Designing a minibinder against an HI0074 family protein

An arginine stood out at this site on the target, a bacterial nucleotidyltransferase substrate binding protein of the HI0074 family. It projected from a helix beside a small nonpolar patch of alanine and isoleucine, on a surface that also held a group of glutamates and an exposed methionine and leucine.

Target sequence: MTMNVSNQKLQDVWRECQRHVHHLRHALQSLEPELPLSGGRLAELDDEAVQDLDQFVLRFGKLQDAIGGRLLPAVLGYLQEPYEDRPMLDKLNRLEKLGYLPDVERWQELRAIRNRFAHDYPDDHEKNAALLNVAVESVTELVELLKRIEQKLDLPPLEEA

Starting binder sequence: MLSLEEIKERAKKEIGLKTETELEEFMQALDDFMKDNGDEPDPETGLVLEAHVELFIRVYARRYARFQAQLQ

In silico complex, binder last:
């Protein structure tokens, strides 16, 4: 993969991550009075709060999938590391060794949060509220991971000041 | 190398999962982990590499604890 193609892939997915973070932050700001959720609060949200929650859920999933499926591999491609055909765990271990990913286990935990959230379980407002609260708590870790990559590669700012 | 049943028993012991629902959720999460990481059981034996299982159990234990804290 040539440097121009690798840089283009990196910049494209970075812009996507910027958009997801922007909308995710906006949804969280609107939801702030409702957080942390309980099952009772979740069941009683008005239409505007439901729309904000739906936006959060959408962007949380899309951001995590963009990071795992495209951003992290694109960083290796940009660095000309020969990992395109390697298993994802090998890519993660390499990124940790190079300092782009501070902790493979923390990334795996973020994925586990996202994956649990993506599976449909029977309606249980208390469990759903707990899952949402865990996802909300994990946003700081996602943003910190992205800012680490931003700084090391001198990418455009993740968020506007 | 560990079988899926051995992994389940380790989860009961090390994480303290008790109900069939908790164990089903654990096994779904293991499947998600293997798919995320390009990790496949041995096609002839169905066995999974122990080092990967150990990583997964540590990860799941932390996620499970965070979830339980939110239920309280």
């Amino acid at each position: 993969m040539t440097m121009n193609v690798s840089n283009q892939k990196l910049q494209d997915v970075w812009r996507e991550c910027q958009r997801h973070v922007h909308h995710l932050r906006h949804a969280l700001q609107s939801l702030e009075p409702e957080l942390p959720l309980s099952g009772g609060r979740l069941a009683e949200l008005d239409d505007e709060a439901v729309q904000d929650l739906d936006q959060f859920v959408l962007r949380f999933g899309k951001l995590q999938d963009a990071i795992g499926g495209r951003l992290l591999p694109a960083v290796l491609g940009y660095l000309q590391e020969p990992y395109e055909d390697r298993p994802m765990l090998d890519k993660l271990n390499r990124l940790e060794k190079l300092g782009y990913l501070p902790d493979v286990e923390r990334w795996q935990e973020l994925r586990a949060i996202r994956n649990r959230f993506a599976h449909d379980y029977p309606d249980d407002h208390e469990k759903n509220a707990a899952l949402l609260n865990v996802a909300v708590e994990s946003v700081t870790e996602l943003v910190e991971l992205l800012k680490r990559i931003e700084q090391k590669l001198d990418l455009p700012p993740l968020e506007e000041a | 190398m560990l079988s899926l049943e051995e992994i389940k028993e380790r989860a009961k012991k090390e994480i303290g999962l008790k109900t069939e629902t908790e164990l089903e959720e654990f096994m779904q999460a293991l499947d998600d982990f293997m798919k995320d990481n390009g990790d496949e059981p041995d096609p002839e034996t169905g066995l999974v590499l122990e080092a990967h299982v150990e990583l997964f159990i540590r990860v799941y234990a932390r996620r499970y604890a965070r979830f339980q804290a939110q239920l309280q």

All structures and binding outcomes described here were computed predictions, and none was measured. The arginine was the target's R116, and the 72-residue binder met the surrounding surface with its helices 2 and 3. Below, positions up to 72 belong to the binder and higher numbers to the target. Each variant was made from, and compared with, the parent sequence, meaning the best design up to that point.

1. E25→G, D32→Y and H52→F together ranked far lower than the starting sequence. On binder helix 2, E25 had formed a salt bridge with target R116 and rested against Y121, while D32 had touched N115 and hydrogen-bonded to H119. H52, on helix 3, had lain against target L89. The variant could not be placed reliably on the target, so its contacts were unknown. Removing acidic side chains near R116 and H119 was a plausible cost, though no one mutation could be blamed.

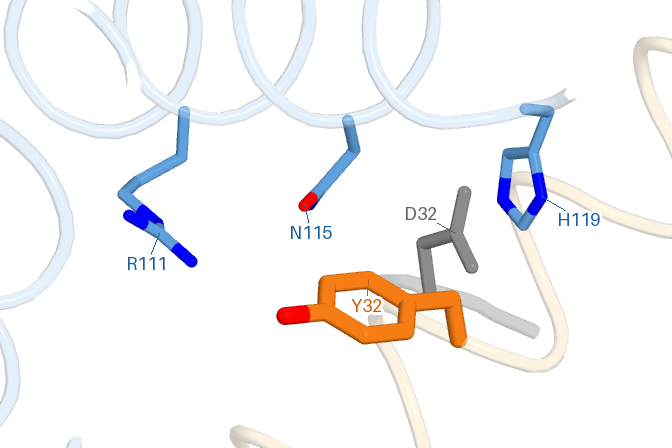
D32→Y overlaid on the parent's pose, with the old side chain in gray, the new one in orange and target R111, N115 and H119 in blue. These views use one predicted model apiece and draw its polar contacts as dashes; the text goes by what most predictions agree on, which may be fewer bonds.

2. R58→N, a single mutation on helix 3, also ranked far lower. The arginine had lain along target E105 and paired with its charge, whereas the shorter, neutral asparagine hardly reached it. Binder N37 also lost its backbone hydrogen bond to target M88. A long, positive side chain therefore seemed important opposite E105.

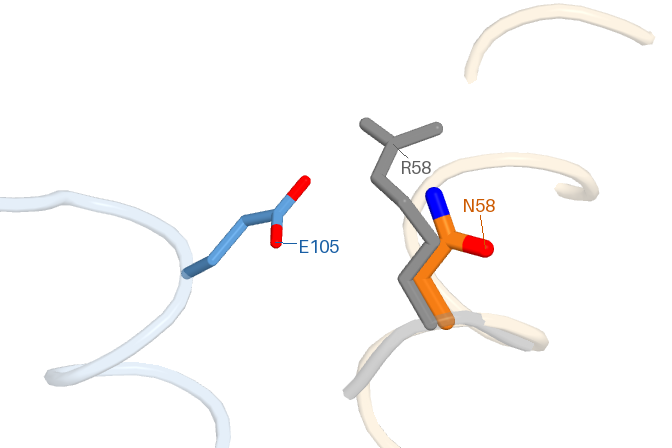
R58→N beside target E105.

3. Combining R58→Y, V59→H and L71→Y gave a much lower ranking. In the parent sequence, R58 had paired with target E105, V59 had nestled among E105, Q108 and E109, and L71 had touched A130. No dependable pose emerged. Given variant 2, losing the arginine may have been enough, although a larger, polar histidine could also have fitted poorly in the valine's space.

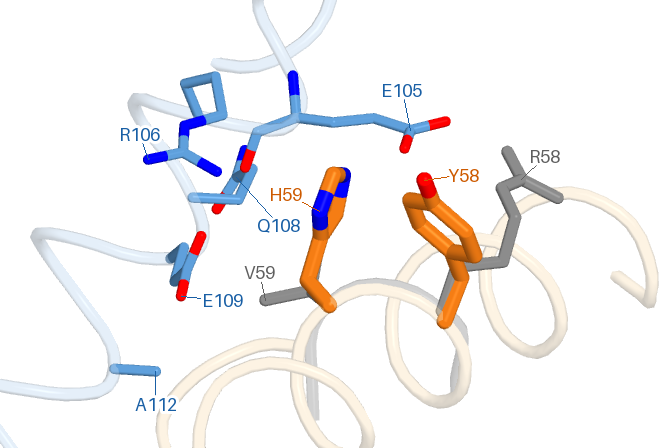
V59→H and R58→Y overlaid on the parent's pose, near target E105, Q108 and E109.

4. The variant with F33→W, N37→Q and F67→A ranked far below the parent sequence. F33 had leaned on target Q108, and N37 had hydrogen-bonded to Q108, touched L89 and joined its backbone to that of M88. Toward the other end of the site, F67 had covered target K127, A130 and L131. The new arrangement was uncertain, leaving crowding near Q108 and loss of the ring at 67 as possible explanations.

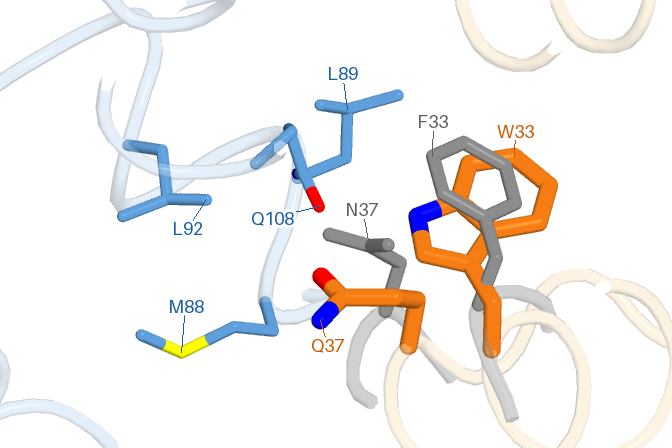
N37→Q and F33→W overlaid on the parent's pose, with target M88, L89, L92 and Q108.

5. L55→F on its own ranked far lower. Like the leucine, the phenylalanine on helix 3 touched target L89 and E105, and it reached Q108 as well. Binder Q28 gained a hydrogen bond to H119, but farther along helix 3, R63 lost contact with target I113, R66 its salt bridge to E141, and Q70 its hydrogen bond to N133. The bulkier ring may have shifted the helix, adding local contact at the expense of the fit elsewhere.

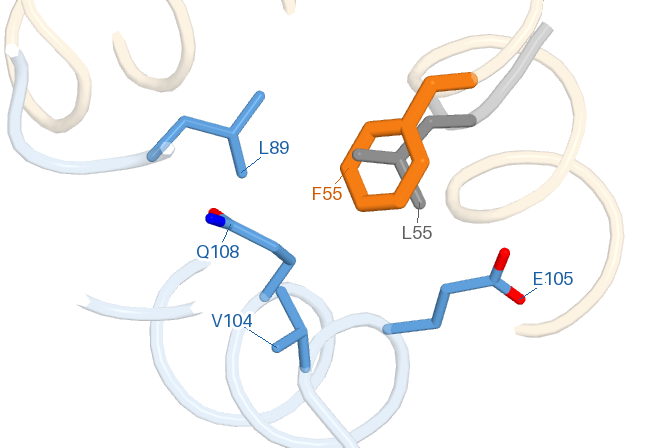
L55→F among target L89, V104, E105 and Q108.

6. With H52→Y, R63→F and R66→K, all on helix 3, the design ranked much lower. H52 had touched target L89, R63 had stretched across A112, I113 and R116, and R66 had formed salt bridges with E109, E137 and E141. Lysine keeps arginine's charge but is less able to engage several carboxylates at once. Without a trustworthy pose, however, the contacts could not identify the cause.

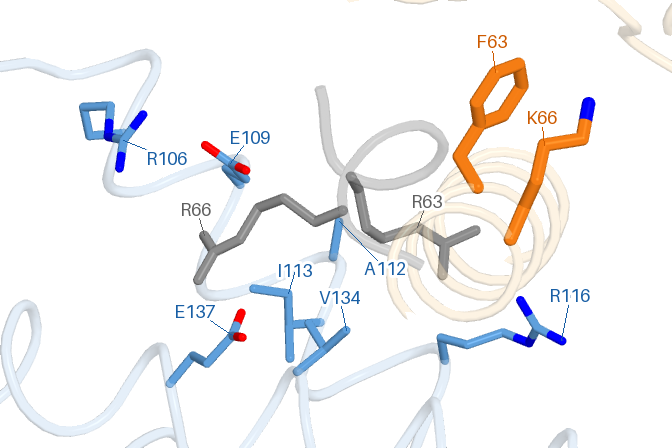
R66→K and R63→F overlaid on the parent's pose, near target E109, A112, I113, R116 and E137.

7. F33→V, N37→D and Q70→Y ranked lower as a set. The small valine gave up contact with target Q108 and only grazed N115. D37 formed a salt bridge with R111 in place of the asparagine's contacts with M88, L89 and Q108. Y70 still lay over target A130, N133 and V134, keeping the hydrogen bond to E137 but losing that to N133. Helix 3 gained some packing nearby while binder D32 lost its packing against H119, which suggested that the cost lay mainly on helix 2.

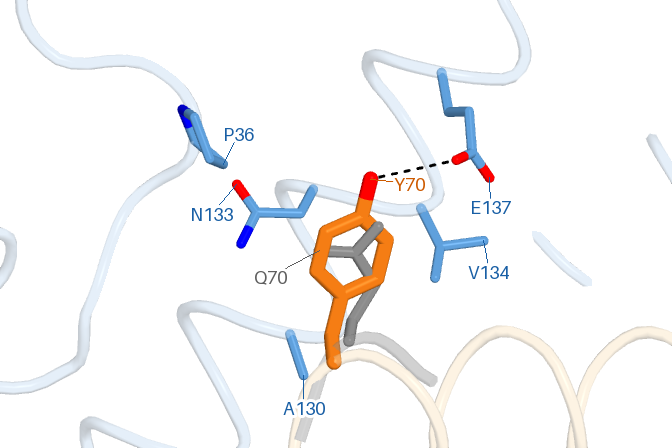
Q70→Y with target A130, N133, V134 and E137.

8. Q28→T, G38→E and Q70→N together ranked higher, and this variant became the parent sequence. In the loop after helix 2, E38 hydrogen-bonded to the backbone of target M88, where glycine had made no lasting contact. T28 only brushed H119, against which the glutamine had packed. N70 kept its contacts with target A130, V134 and E137 but let go of N133. Elsewhere, binder F67 reached Y121 and L71 reached K127, while D32 stopped packing against H119. The gain could not be assigned to any single mutation.

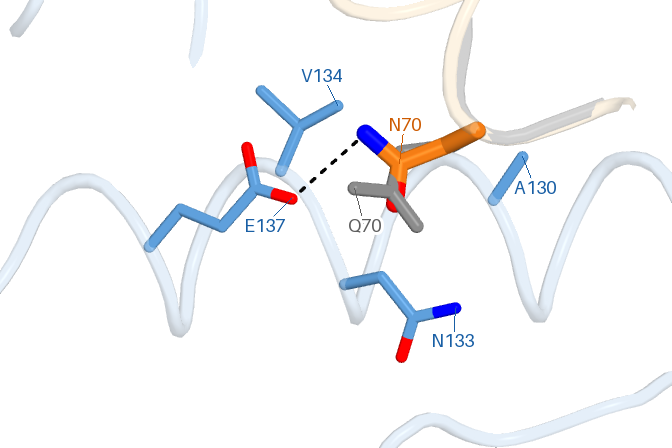
Q70→N with target A130, N133, V134 and E137.

9. R62→N left the ranking about the same and was not kept. On helix 3, the arginine had formed salt bridges with target E105 and E109 but had also sat near the positive R106. Asparagine touched E109 and hydrogen-bonded to it. Relief from repulsion may have offset the lost attraction, in contrast to the same substitution at position 58.

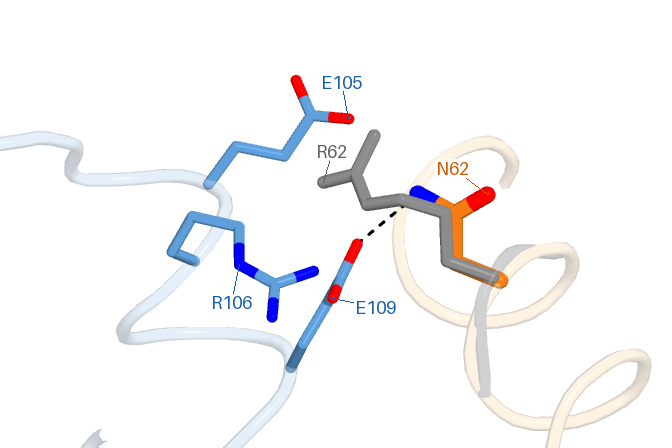
R62→N near target E105, R106 and E109.

10. The single mutation D32→S sent the design far lower in the ranking. Serine still touched target N115, but the aspartate's hydrogen bond to H119 was gone. That bond probably mattered, and the negative charge may also have suited a target helix carrying R111 and R116.

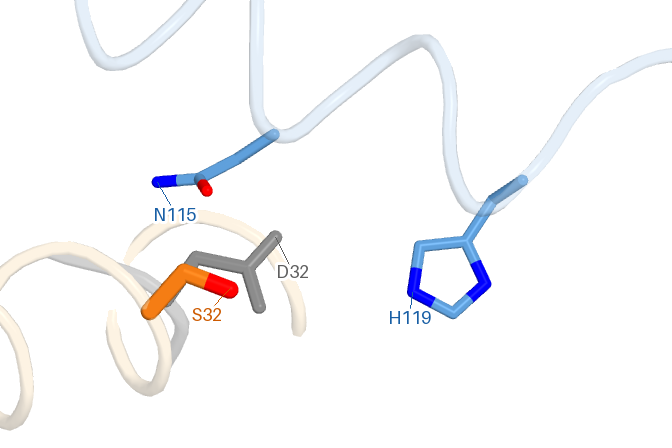
D32→S beside target N115 and H119.

11. R63→E ranked higher and was carried forward. The arginine on helix 3 had held its positive charge close to target R116. Glutamate preserved the packing against A112, I113 and R116 and formed a salt bridge with R116. Binder Y60 gained a hydrogen bond to that same arginine and F67 settled against it, although N70 lost its bond to target E137. Removing the like charge probably allowed the binder to close in around R116.

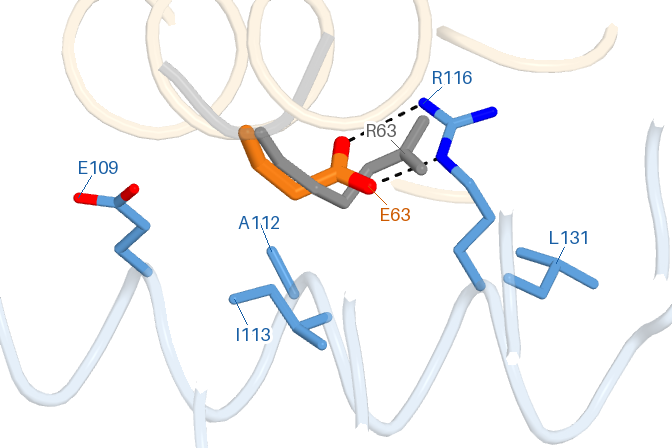
R63→E among target E109, A112, I113, R116 and L131.

12. T28→Q, which restored the starting residue on helix 2, ranked level with the parent sequence. By this stage the threonine rested against target H119, and glutamine did the same. Either side chain appeared adequate, and T28 stayed.

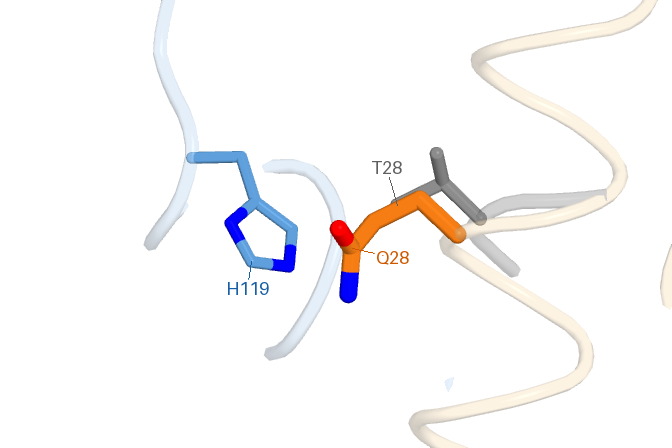
T28→Q beside target H119.

13. Making E63→F, R66→K and N70→Q together barely moved the ranking, and none was retained. F63 packed against target I113, R116 and L131 without a salt bridge, and binder Y60 and F67 lost their contacts with R116. K66 sat near target R106, touched V134 and paired only with E109, while Q70 hydrogen-bonded to N133 and E137. Gains and losses may have balanced, and phenylalanine, like glutamate, avoided a positive charge beside R116. Since F63 and K66 had also appeared in variant 6, this cast some suspicion on H52→Y there, though the surrounding sequences differed.

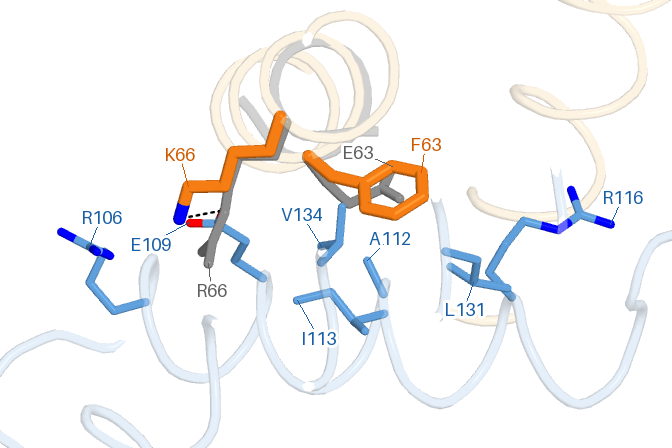
R66→K and E63→F with target R106, E109, I113, R116, L131 and V134.

14. Reverting the loop with E38→G made no appreciable difference to the ranking, and E38 remained. The glutamate had touched target M88 and hydrogen-bonded to its backbone, whereas glycine made no consistent contact. Those interactions thus seemed dispensable in this parent sequence, a reason not to credit the gain in variant 8 to its new hydrogen bond.

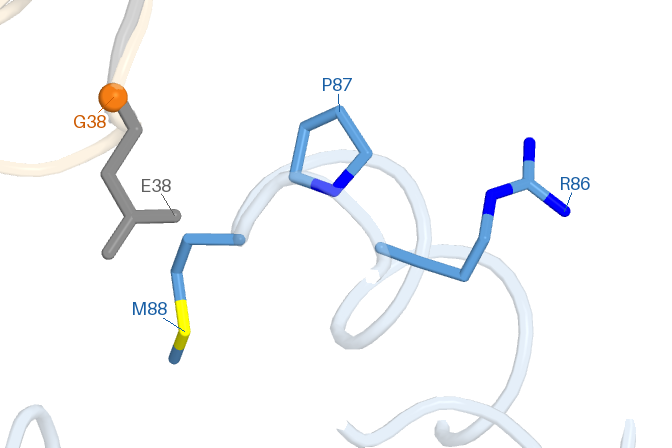
E38→G near target R86, P87 and M88.

15. A far lower ranking followed from D36→L, R62→D and F67→I. D36, on helix 2, had formed a salt bridge with target R111 and a hydrogen bond with N115, neither of which a leucine side chain can make. R62 had paired with E105 and E109, and F67 had sat among R116, Y121, K127, A130 and L131. The variant had no well-defined pose. An aspartate facing glutamates might have been repelled where neutral asparagine was tolerated, but any of the mutations could have contributed.

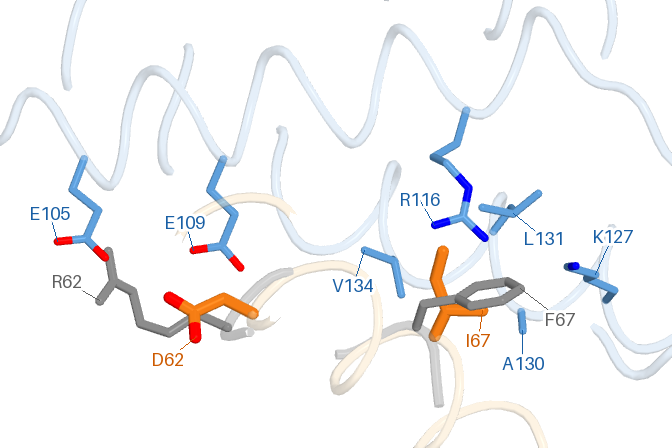
F67→I and R62→D overlaid on the parent's pose, near target E105, E109, R116, K127, A130 and L131.

16. D39→L moved the design higher in the ranking and entered the parent sequence. The aspartate, in the binder loop, had made no stable contact, whereas leucine packed against target L89. Binder H52 meanwhile drew away from L89. Covering that exposed nonpolar side chain with another was the likely benefit.

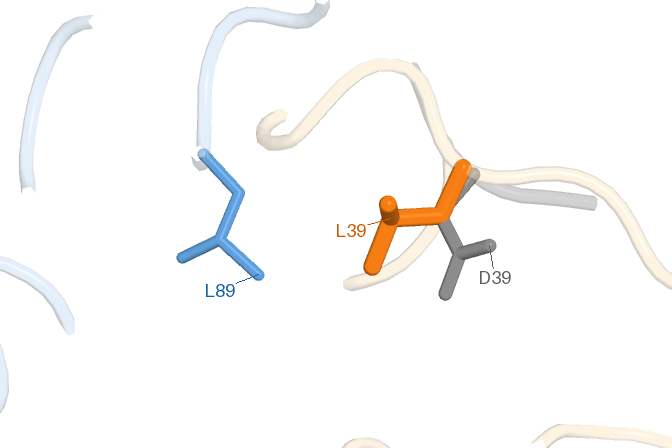
D39→L beside target L89.

17. With H52→L, the design ranked on a par with the parent sequence, so the histidine stayed. Both side chains, early in helix 3, only skimmed target L89. With binder L39 already covering that residue, another leucine apparently had little to add.

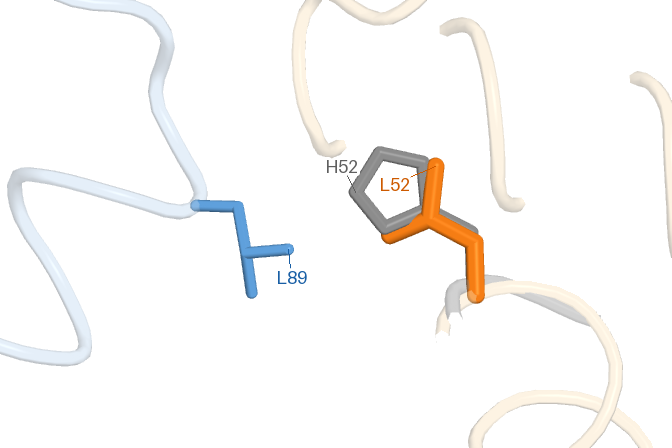
H52→L near target L89.

18. F33→T, N37→I and V59→W jointly ranked far lower. All the replaced residues had contacted target Q108. N37 had also made backbone hydrogen bonds with M88 and L89, and V59 had touched E105 and E109. The variant's placement was too uncertain to interpret. Isoleucine cannot supply asparagine's side-chain hydrogen bond, and tryptophan may have been too large for the valine's space, but these effects were not separated.

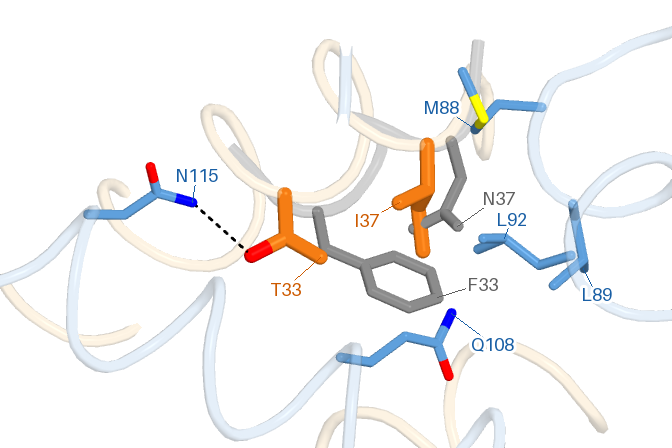
N37→I and F33→T overlaid on the parent's pose, with target M88, L89, L92, Q108 and N115.

The best design overall was variant 16, which carried Q28→T, G38→E, D39→L, R63→E and Q70→N. It ranked far higher than the start, and its interface was predicted with confidence.

Final binder sequence: MLSLEEIKERAKKEIGLKTETELEEFMTALDDFMKDNELEPDPETGLVLEAHVELFIRVYAREYARFQANLQ

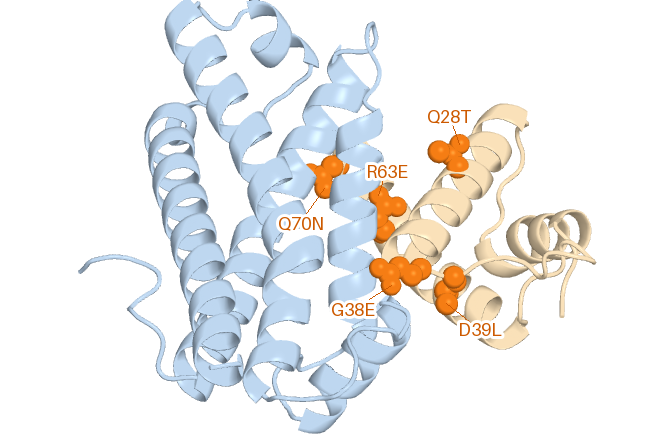
The whole final complex, with the target in pale blue, the binder in pale orange and the side chains that differ from the start as orange spheres.

Against this target, the predictions favored a binder whose charges matched each part of the surface. Acidic residues suited the basic stretch, with binder E25 and E63 at target R116, D36 at R111 and D32 at H119. Arginines suited the glutamates, with binder R58 at target E105 and R66 at E109, E137 and E141. Single mutations supported these preferences at positions 32, 58 and 63, and also favored a nonpolar side chain at 39 to cover target L89.

The highest-ranked design also kept an aromatic F33, a hydrogen-bonding N37 and a compact V59 around target Q108, plus the F67 ring between R116 and L131, although these positions were only changed in combinations. Binder positions 28, 38, 52 and 62 each tolerated a replacement, and 70 accommodated either asparagine or glutamine. The predictions argued against a positive charge at 63, a bulky ring at 55, and short, neutral replacements for D32 or R58.